Researcher: The target is an ImmA/IrrE family metallo-endopeptidase from Actinomyces.

Target sequence: MRPTMDALLDNAAEQGILVHWVTRMPAGLRGAYHLATRMILLREGMPDRLAVPTLMHELEHARRGDDGHQGGAVEAHINRAVACRLVTPESYRRAEVAVGPHPGALAVELDVARWVVAAYQDMLRVR

Starting antibody Fv, numbered sequentially along each chain: VH: QVQLKESGPGLVAPSQSLSITCTVSGFPVTLKSIHWVRQPPGKGLEWLGVIWLFGFITYNSALMSRLSINRDNSKSQVFLKLNSLQTDDTAIYYCARLRELEDTEFDYWGQGTLVTVSA VL: DIQMTQSPASLSASVGETVTITCRASENIGNELAWYQHKQGKSPQLLVYNADTLEEGVPSRFSGSGSGTQFSLKINSLQPEDFGSYYCQHGDDDSWTFGGGTKLEIK

Modelled complex:
């Protein structure tokens, strides 16, 4: 079962993590975790399809205690973990049979963000 | 009393690298984004890049292949490194503080440090 | 990237005069424009932000105006300490850009 925004926000609150919506972030970032203040910053205007996996990603940085920007390998690891919680092997297999392996088509079929599909496929390659 | 102060090498040879340290005081370095700006002699101000308060780094695209920016939170320092120096990298180098995350203006600047690139 | 075109490049004026410096953005930037004064041998100082908001401590003879693509800095009743260079600046998510500067010389 996929987490809702409300459930994720409750999880953040239970950990003492503040979630703030902001209009300004580096281009291409949808979220960030700020260790010094224990805040998660989320870019305003995201639909839940994008906001949910983004918040899950930042909560993992918070769980890890990350201080500042992490390298590409760490970011990729976290993205794969998020993808595995949002996409199951069964749902992926059925979707791929139905629409083929292209990430865009799979994202529509699975009802997840395109980057979540890409991360799931990446997980299959590095196992 | 917010202060930023740059410390750099002064004179550097072409093809080498320069390293400049911005030391901040009066605020925790992790609570503000720190930008780098330079001014070549007789020319205007040129933005080089930023380390965002949450550690992400953005570079001026024209220079990004030669630039790196890093931060040491325990020392309250931000570092600029520029590789493969050319004589036109001669400039006064400044660090500057973004007022707040949602803002675009710099409220405090360092005094600047001159770096001369000469054979 | 957004380009900032500043004019004039240089300007001479007498103490007591009023001068205006302009800045054009290559795209609509709303009110996200700042003005700086930069005197020889010193660091830049913020004068105006959000196009028309005067920074604390800046004399009221300075004022900013404009929105969209056209912006102005006005200095009423010039004082001897006002000579130096002036820069407009815009910033967004991944790029900060300065105008080319205006050198203000006192006649």

Modeller: All structures here are computed, and every change in binding is a model's prediction for that variant's interface, not a measurement.

Researcher: The first design is light-chain D92W, in CDR-L3, where the aspartate only grazes the target's Arg24. What does tryptophan do there?

Modeller: It gives a predicted gain, so this design becomes the parent sequence. Trp92 packs against the target's Arg24, Met25 and Pro26, and light-chain Asp93 picks up a hydrogen bond to the backbone of target Ala27, while several CDR-H2 contacts shift. The broad indole ring probably covers this loop in a way that a short, charged side chain cannot.

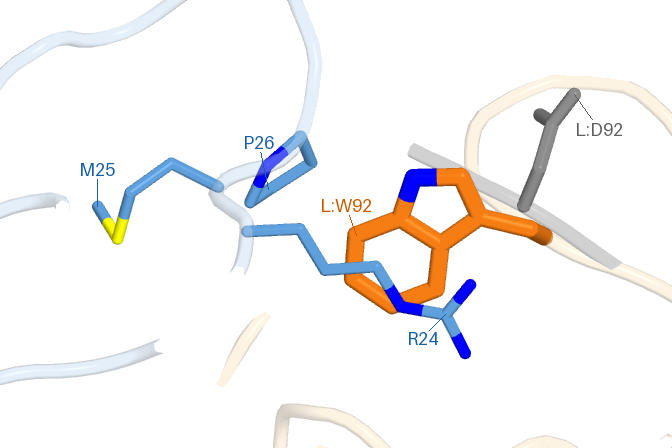
Light-chain D92W beside target Arg24, Met25 and Pro26, with the old side chain gray, the new one orange and the target's residues blue. Throughout, dashed lines are the polar contacts of just the one model drawn; a bond that most other predictions lack is treated as absent in the text.

Researcher: What about heavy-chain E102W, in CDR-H3? The glutamate lies against the target's Val22 and Thr23, hydrogen-bonds to both the side chain and backbone of Thr23, and uses its own backbone to bond with target Arg24.

Modeller: That swap is predicted to be deleterious, and the parent sequence stays. Trp102 keeps only the backbone bond to Arg24. A carboxylate can accept hydrogen bonds from a threonine hydroxyl and a backbone amide, a job for which an indole is probably a poor substitute.

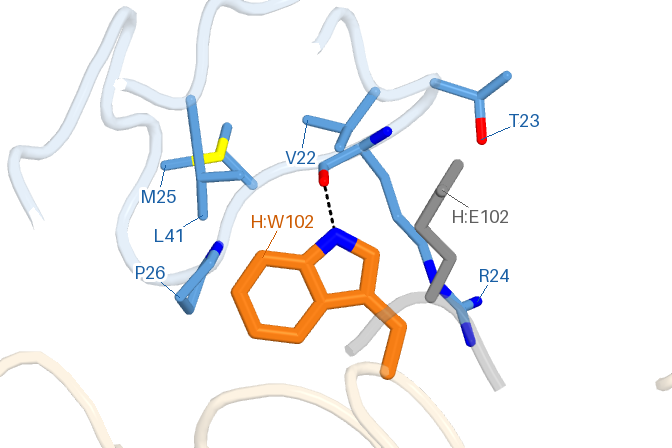
Heavy-chain E102W with target residues Val22 through Pro26 and Leu41.

Researcher: And heavy-chain E102G, which removes the side chain that meets the target's Val22 and Thr23?

Modeller: The predicted loss is large, so Glu102 is kept. Glycine still makes the backbone bond to target Arg24, but the packing and the bonds to Thr23 disappear. That suggests the glutamate side chain itself matters, and glycine may also leave the loop more flexible.

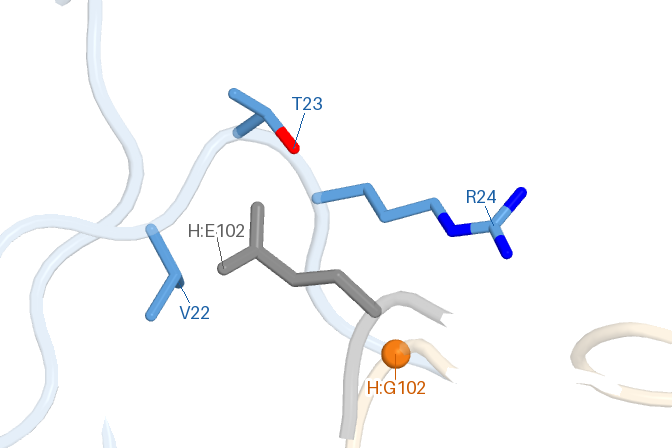
Heavy-chain E102G with target Val22, Thr23 and Arg24.

Researcher: Next door, heavy-chain Leu101 has only glancing contact with the target's Val22, Arg24, Met25, Pro26 and Leu41. How does L101V fare?

Modeller: It is predicted to destabilize the complex and is dropped. Val101 does settle against target Val22, but heavy-chain Glu102 loses its packing on target Thr23. The shorter, beta-branched side chain may reach too little of this mostly nonpolar patch while disturbing its neighbour.

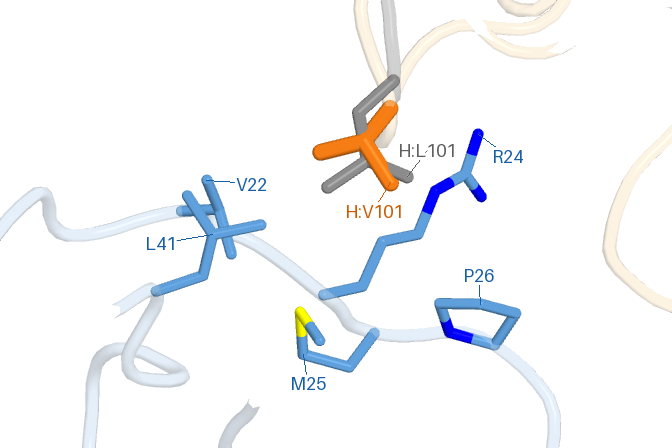
Heavy-chain L101V with target Val22, Arg24, Met25, Pro26 and Leu41.

Researcher: In CDR-H2, heavy-chain Trp52 rests on the target's Pro26. What happens with W52I?

Modeller: There is a large predicted loss, and the tryptophan stays. Ile52 still meets Pro26, and heavy-chain Leu101 now packs there too, but heavy-chain Phe54 loses its contact with that proline. Proline rings stack well on aromatic faces, so the flat indole probably offers something isoleucine lacks.

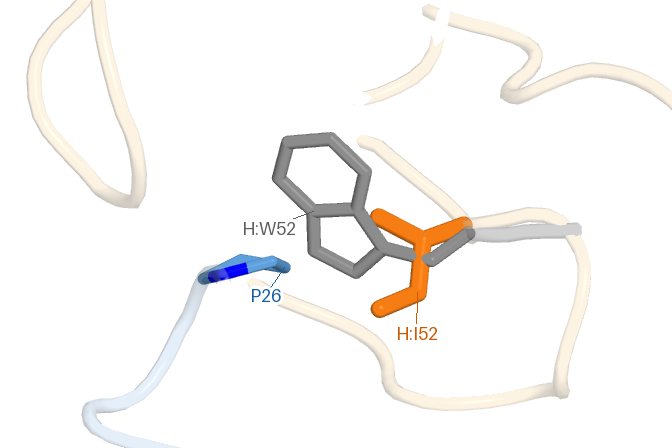
Heavy-chain W52I with target Pro26.

Researcher: Heavy-chain W52L puts a differently branched side chain in place of that tryptophan on target Pro26. How does it compare with the parent sequence?

Modeller: It is predicted to be strongly deleterious and is set aside. As with isoleucine, Leu52 touches Pro26, and heavy-chain Leu101 gains contact with the proline while heavy-chain Phe54 loses it. Moving the branch does not help, which points to the missing ring or its bulk as the likely cause.

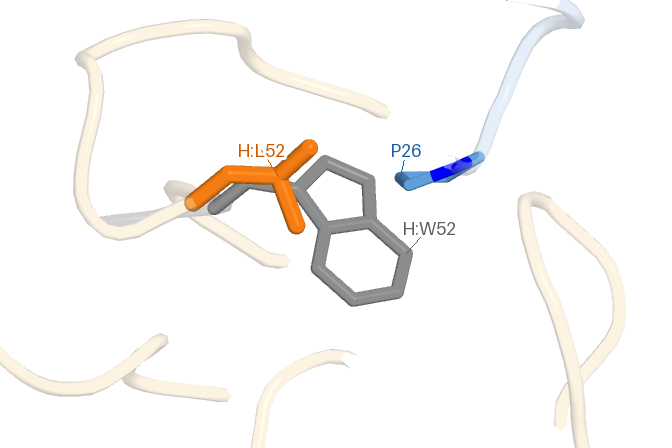
Heavy-chain W52L with target Pro26.

Researcher: One position along, heavy-chain Leu53 just brushes the target's His34. What is the prediction for L53F?

Modeller: This swap is predicted to stabilize the complex, and it joins light-chain D92W in the parent sequence. Phe53 packs against His34, Met39 and Leu41, all on the target's strands, and heavy-chain Phe56 gains contact with target Leu29. The larger ring seems to span a largely nonpolar surface that leucine hardly reached.

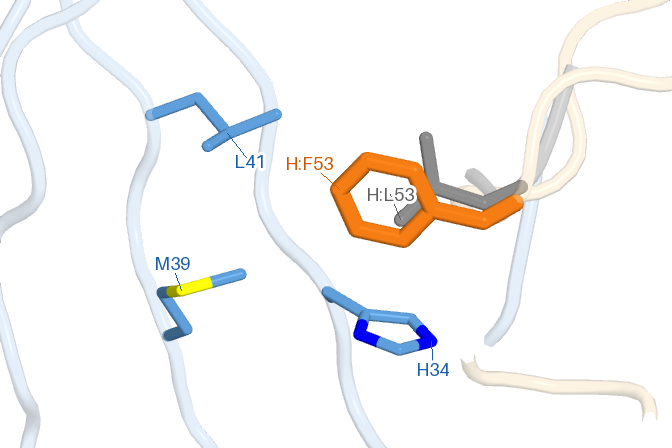
Heavy-chain L53F with target His34, Met39 and Leu41.

Researcher: In CDR-H1, heavy-chain Leu31 lightly touches the target's His34 and Thr37. What comes of L31Y?

Modeller: It is predicted to be neutral, so the parent sequence keeps leucine. Tyr31 does pack against Thr37, on a target helix. Perhaps that small, partly polar residue offers too little surface to reward a ring. A new contact does not necessarily improve a design.

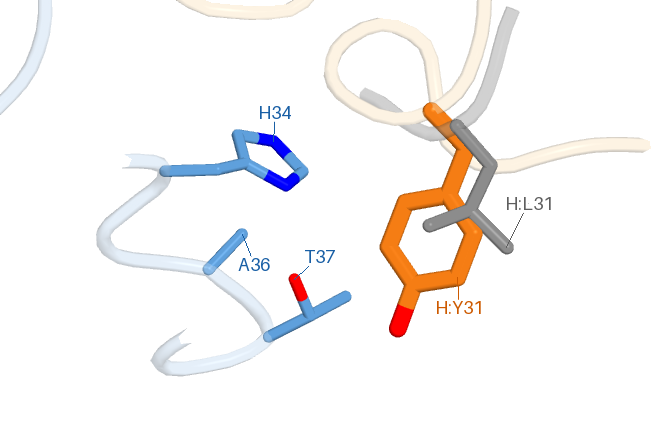
Heavy-chain L31Y with target His34, Ala36 and Thr37.

Researcher: In the current parent sequence, heavy-chain Leu101 packs against the target's Val22. What about L101F?

Modeller: The result is a predicted gain, and Phe101 is carried forward. It keeps the Val22 contact and extends to the target's Met25, Pro26 and Leu41. The ring probably fills the hydrophobic space between the target's loop and strands more completely, which would also fit the loss predicted for the smaller valine.

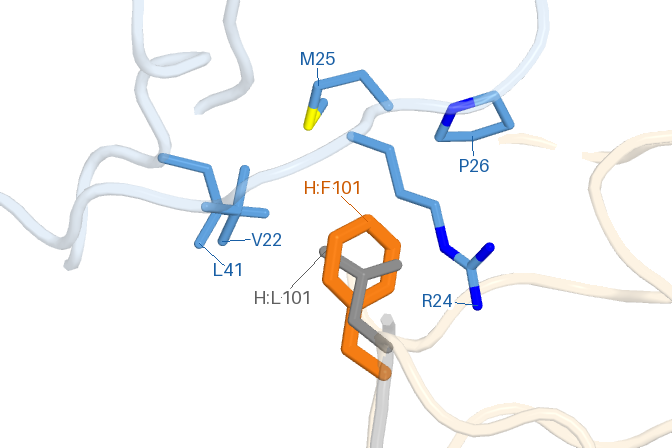
Heavy-chain L101F with target Val22, Arg24, Met25, Pro26 and Leu41.

Researcher: Heavy-chain F101V then replaces the ring that sits on the target's Val22, Met25, Pro26 and Leu41. How does that design do?

Modeller: It is predicted to destabilize the complex greatly, so phenylalanine remains. Val101 only skims Val22 and Pro26. Heavy-chain Glu102 also loses its packing on target Thr23, and heavy-chain Phe56 comes away from target Leu29. Valine likely leaves the space underfilled. Among these hydrophobic side chains, the predictions follow size, with phenylalanine ahead of leucine and leucine ahead of valine.

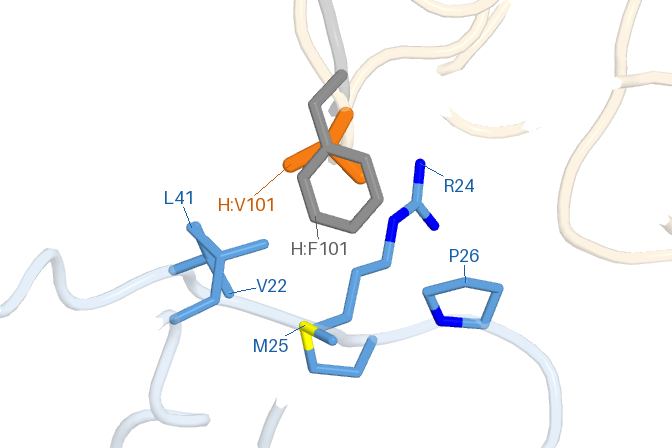
Heavy-chain F101V with target Val22, Arg24, Met25, Pro26 and Leu41.

Researcher: Further along CDR-H3, heavy-chain Thr104 makes marginal contact with the target's Arg24. Does T104S change anything?

Modeller: Predicted binding is essentially unchanged, and the swap is not kept. Ser104 has the same faint contact with Arg24. Serine retains the hydroxyl and gives up a methyl group, which apparently contributes little to the interface.

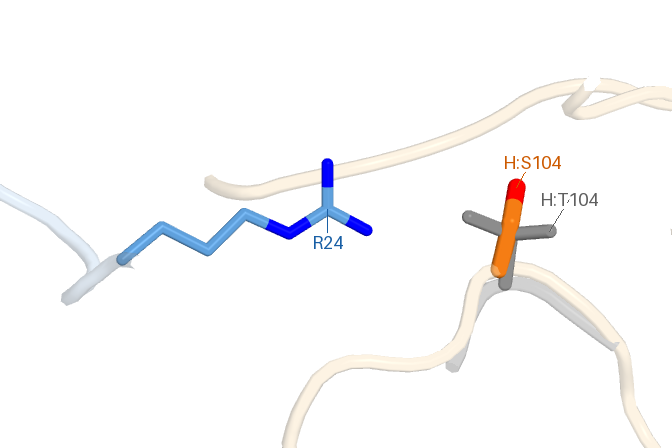
Heavy-chain T104S with target Arg24.

Researcher: Heavy-chain Asp103 also grazes the target's Arg24. What happens when D103Q removes its charge?

Modeller: That comes out neutral in the prediction, leaving the parent sequence as it is. Gln103 grazes Arg24 just as the aspartate does. An acid near an arginine can look important, but this one forms no salt bridge with it in the model, so there is probably little to lose.

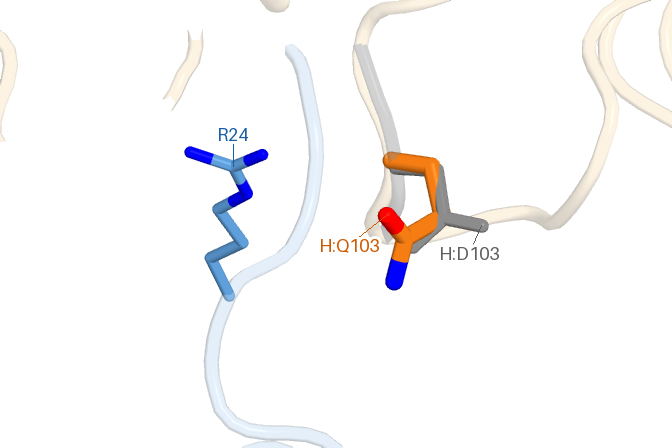
Heavy-chain D103Q with target Arg24.

Researcher: Back in CDR-H2, heavy-chain Phe54 nestles among the target's Met25, Pro26, Leu29, Ala32, His34 and Leu41. How does F54M fare?

Modeller: A loss is predicted, and Phe54 is retained. Met54 holds on to Pro26, Ala32 and His34 but no longer packs against Met25, Leu29 or Leu41. Methionine is hydrophobic too, but its slim, flexible chain probably cannot meet all sides of this site at once as the ring does.

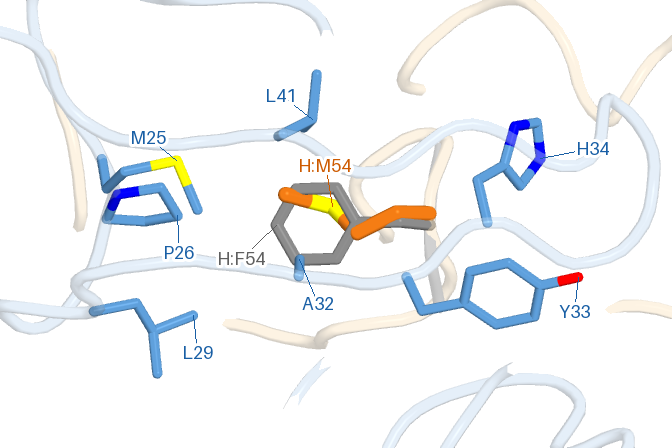
Heavy-chain F54M with target Met25, Pro26, Leu29, Ala32, Tyr33, His34 and Leu41.

Researcher: Heavy-chain Thr30, in CDR-H1, bonds through its backbone to the target's His34 and packs against target Ala36. What does T30N do?

Modeller: The prediction shows neither gain nor loss, so threonine stays. Asn30 preserves the hydrogen bond to His34 and gives up the packing on Ala36. A backbone bond needs no particular side chain, which likely explains the tolerance, and the alanine contact seems to count for little.

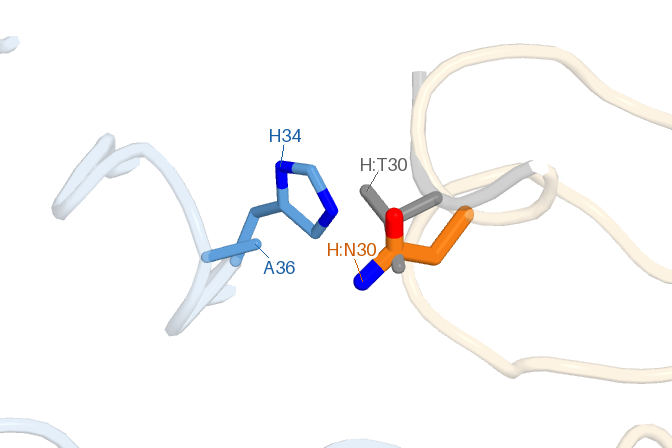
Heavy-chain T30N with target His34 and Ala36.

Researcher: Light-chain W92D restores the starting aspartate where tryptophan covers the target's Arg24, Met25 and Pro26. What is the outcome, now that heavy-chain Phe53 and Phe101 are present?

Modeller: A large loss is predicted, and Trp92 keeps its place. Asp92 makes no stable contact with the target. Light-chain Asp93 forms a salt bridge with target Arg24, but heavy-chain Glu102 loses its packing on target Val22 and its hydrogen bonds to target Thr23. The tryptophan may therefore both cover the loop and help hold it where CDR-H3 can engage it, and the new salt bridge does not appear to compensate.

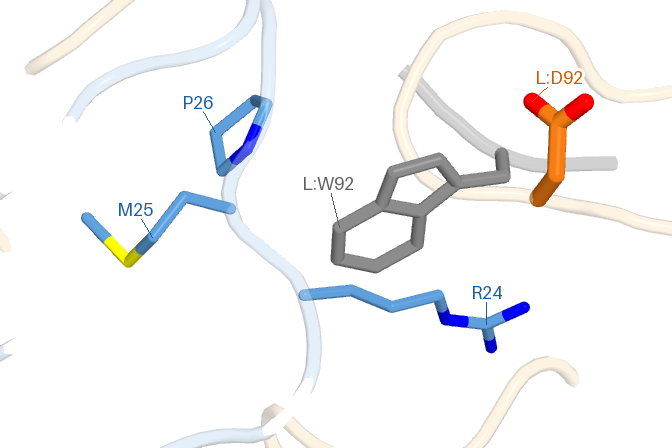
Light-chain W92D with target Arg24, Met25 and Pro26.

Researcher: What about heavy-chain E102Y? In this parent sequence, the glutamate packs against the target's Val22 and Thr23, and hydrogen-bonds to the Thr23 side chain and to the backbone of Thr23 and Arg24.

Modeller: Tyrosine is predicted to be strongly deleterious, and the design is dropped. Only the bond from its own backbone to target Arg24 survives, as with tryptophan and glycine. Tyrosine has a hydroxyl, but presumably neither the geometry nor the charge to reproduce the carboxylate's network.

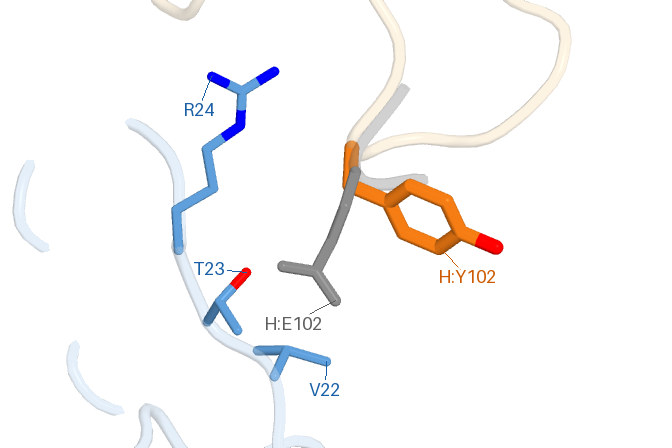
Heavy-chain E102Y with target Val22, Thr23 and Arg24.

Researcher: And heavy-chain W52M, with a flexible side chain replacing the tryptophan on the target's Pro26?

Modeller: It is predicted to destabilize the complex severely, so the parent sequence stands. Met52 still touches Pro26, but heavy-chain Phe54 loses its packing on target Leu29, and heavy-chain Glu102 loses its packing on target Thr23. Isoleucine, leucine and methionine all reach the proline, so that contact alone does not explain the losses. Tryptophan probably stacks better and also braces the binder residues around it.

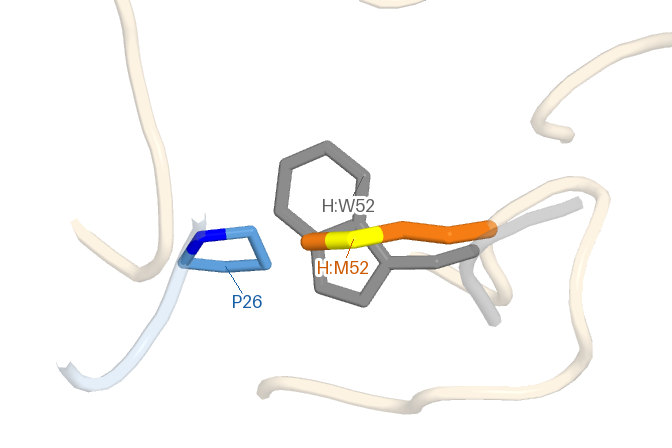
Heavy-chain W52M with target Pro26.

Researcher: Which design is best overall?

Modeller: The one with light-chain D92W and heavy-chain L53F+L101F. It shows a large predicted gain over the start, and its interface is modelled with confidence, though whether it really binds is unknown.

Final sequence: VH: QVQLKESGPGLVAPSQSLSITCTVSGFPVTLKSIHWVRQPPGKGLEWLGVIWFFGFITYNSALMSRLSINRDNSKSQVFLKLNSLQTDDTAIYYCARLREFEDTEFDYWGQGTLVTVSA VL: DIQMTQSPASLSASVGETVTITCRASENIGNELAWYQHKQGKSPQLLVYNADTLEEGVPSRFSGSGSGTQFSLKINSLQPEDFGSYYCQHGWDDSWTFGGGTKLEIK

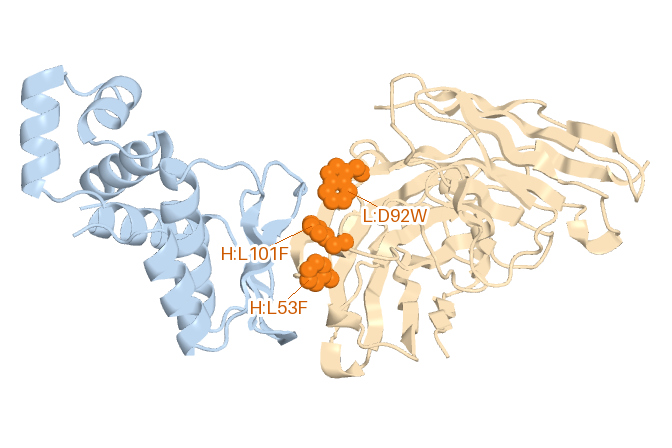
The whole final complex, with the target pale blue, the binder pale orange and the side chains that differ from the start as orange spheres.

Researcher: What does this target want from a binder?

Modeller: The predictions favor aromatic rings around the target's Met25 and Pro26 and on the adjoining strands. That means light-chain Trp92 along the loop, heavy-chain Trp52 on Pro26, heavy-chain Phe54 and Phe101 reaching from the loop to target Leu41, and heavy-chain Phe53 on target His34, Met39 and Leu41. Beside the target's Thr23 and Arg24 they favor glutamate at heavy-chain 102, whose carboxylate can take hydrogen bonds from the target's backbone and hydroxyl.

The final model also has light-chain Glu32 in a salt bridge with target Arg24, light-chain Asp93 bonded to the backbone of target Ala27, and heavy-chain Phe56 on target Ala27, Leu29 and His69, but no swap tests those positions. Heavy-chain 30, 31, 103 and 104 each tolerate the swap tried, with no predicted benefit.

The predictions argue against aliphatic side chains in place of the rings at heavy-chain 52, 53, 54 and 101, aspartate at light-chain 92, and an aromatic residue or glycine at heavy-chain 102. They favor adding a ring where it can cover a broad nonpolar surface, while keeping the glutamate's hydrogen bonds intact.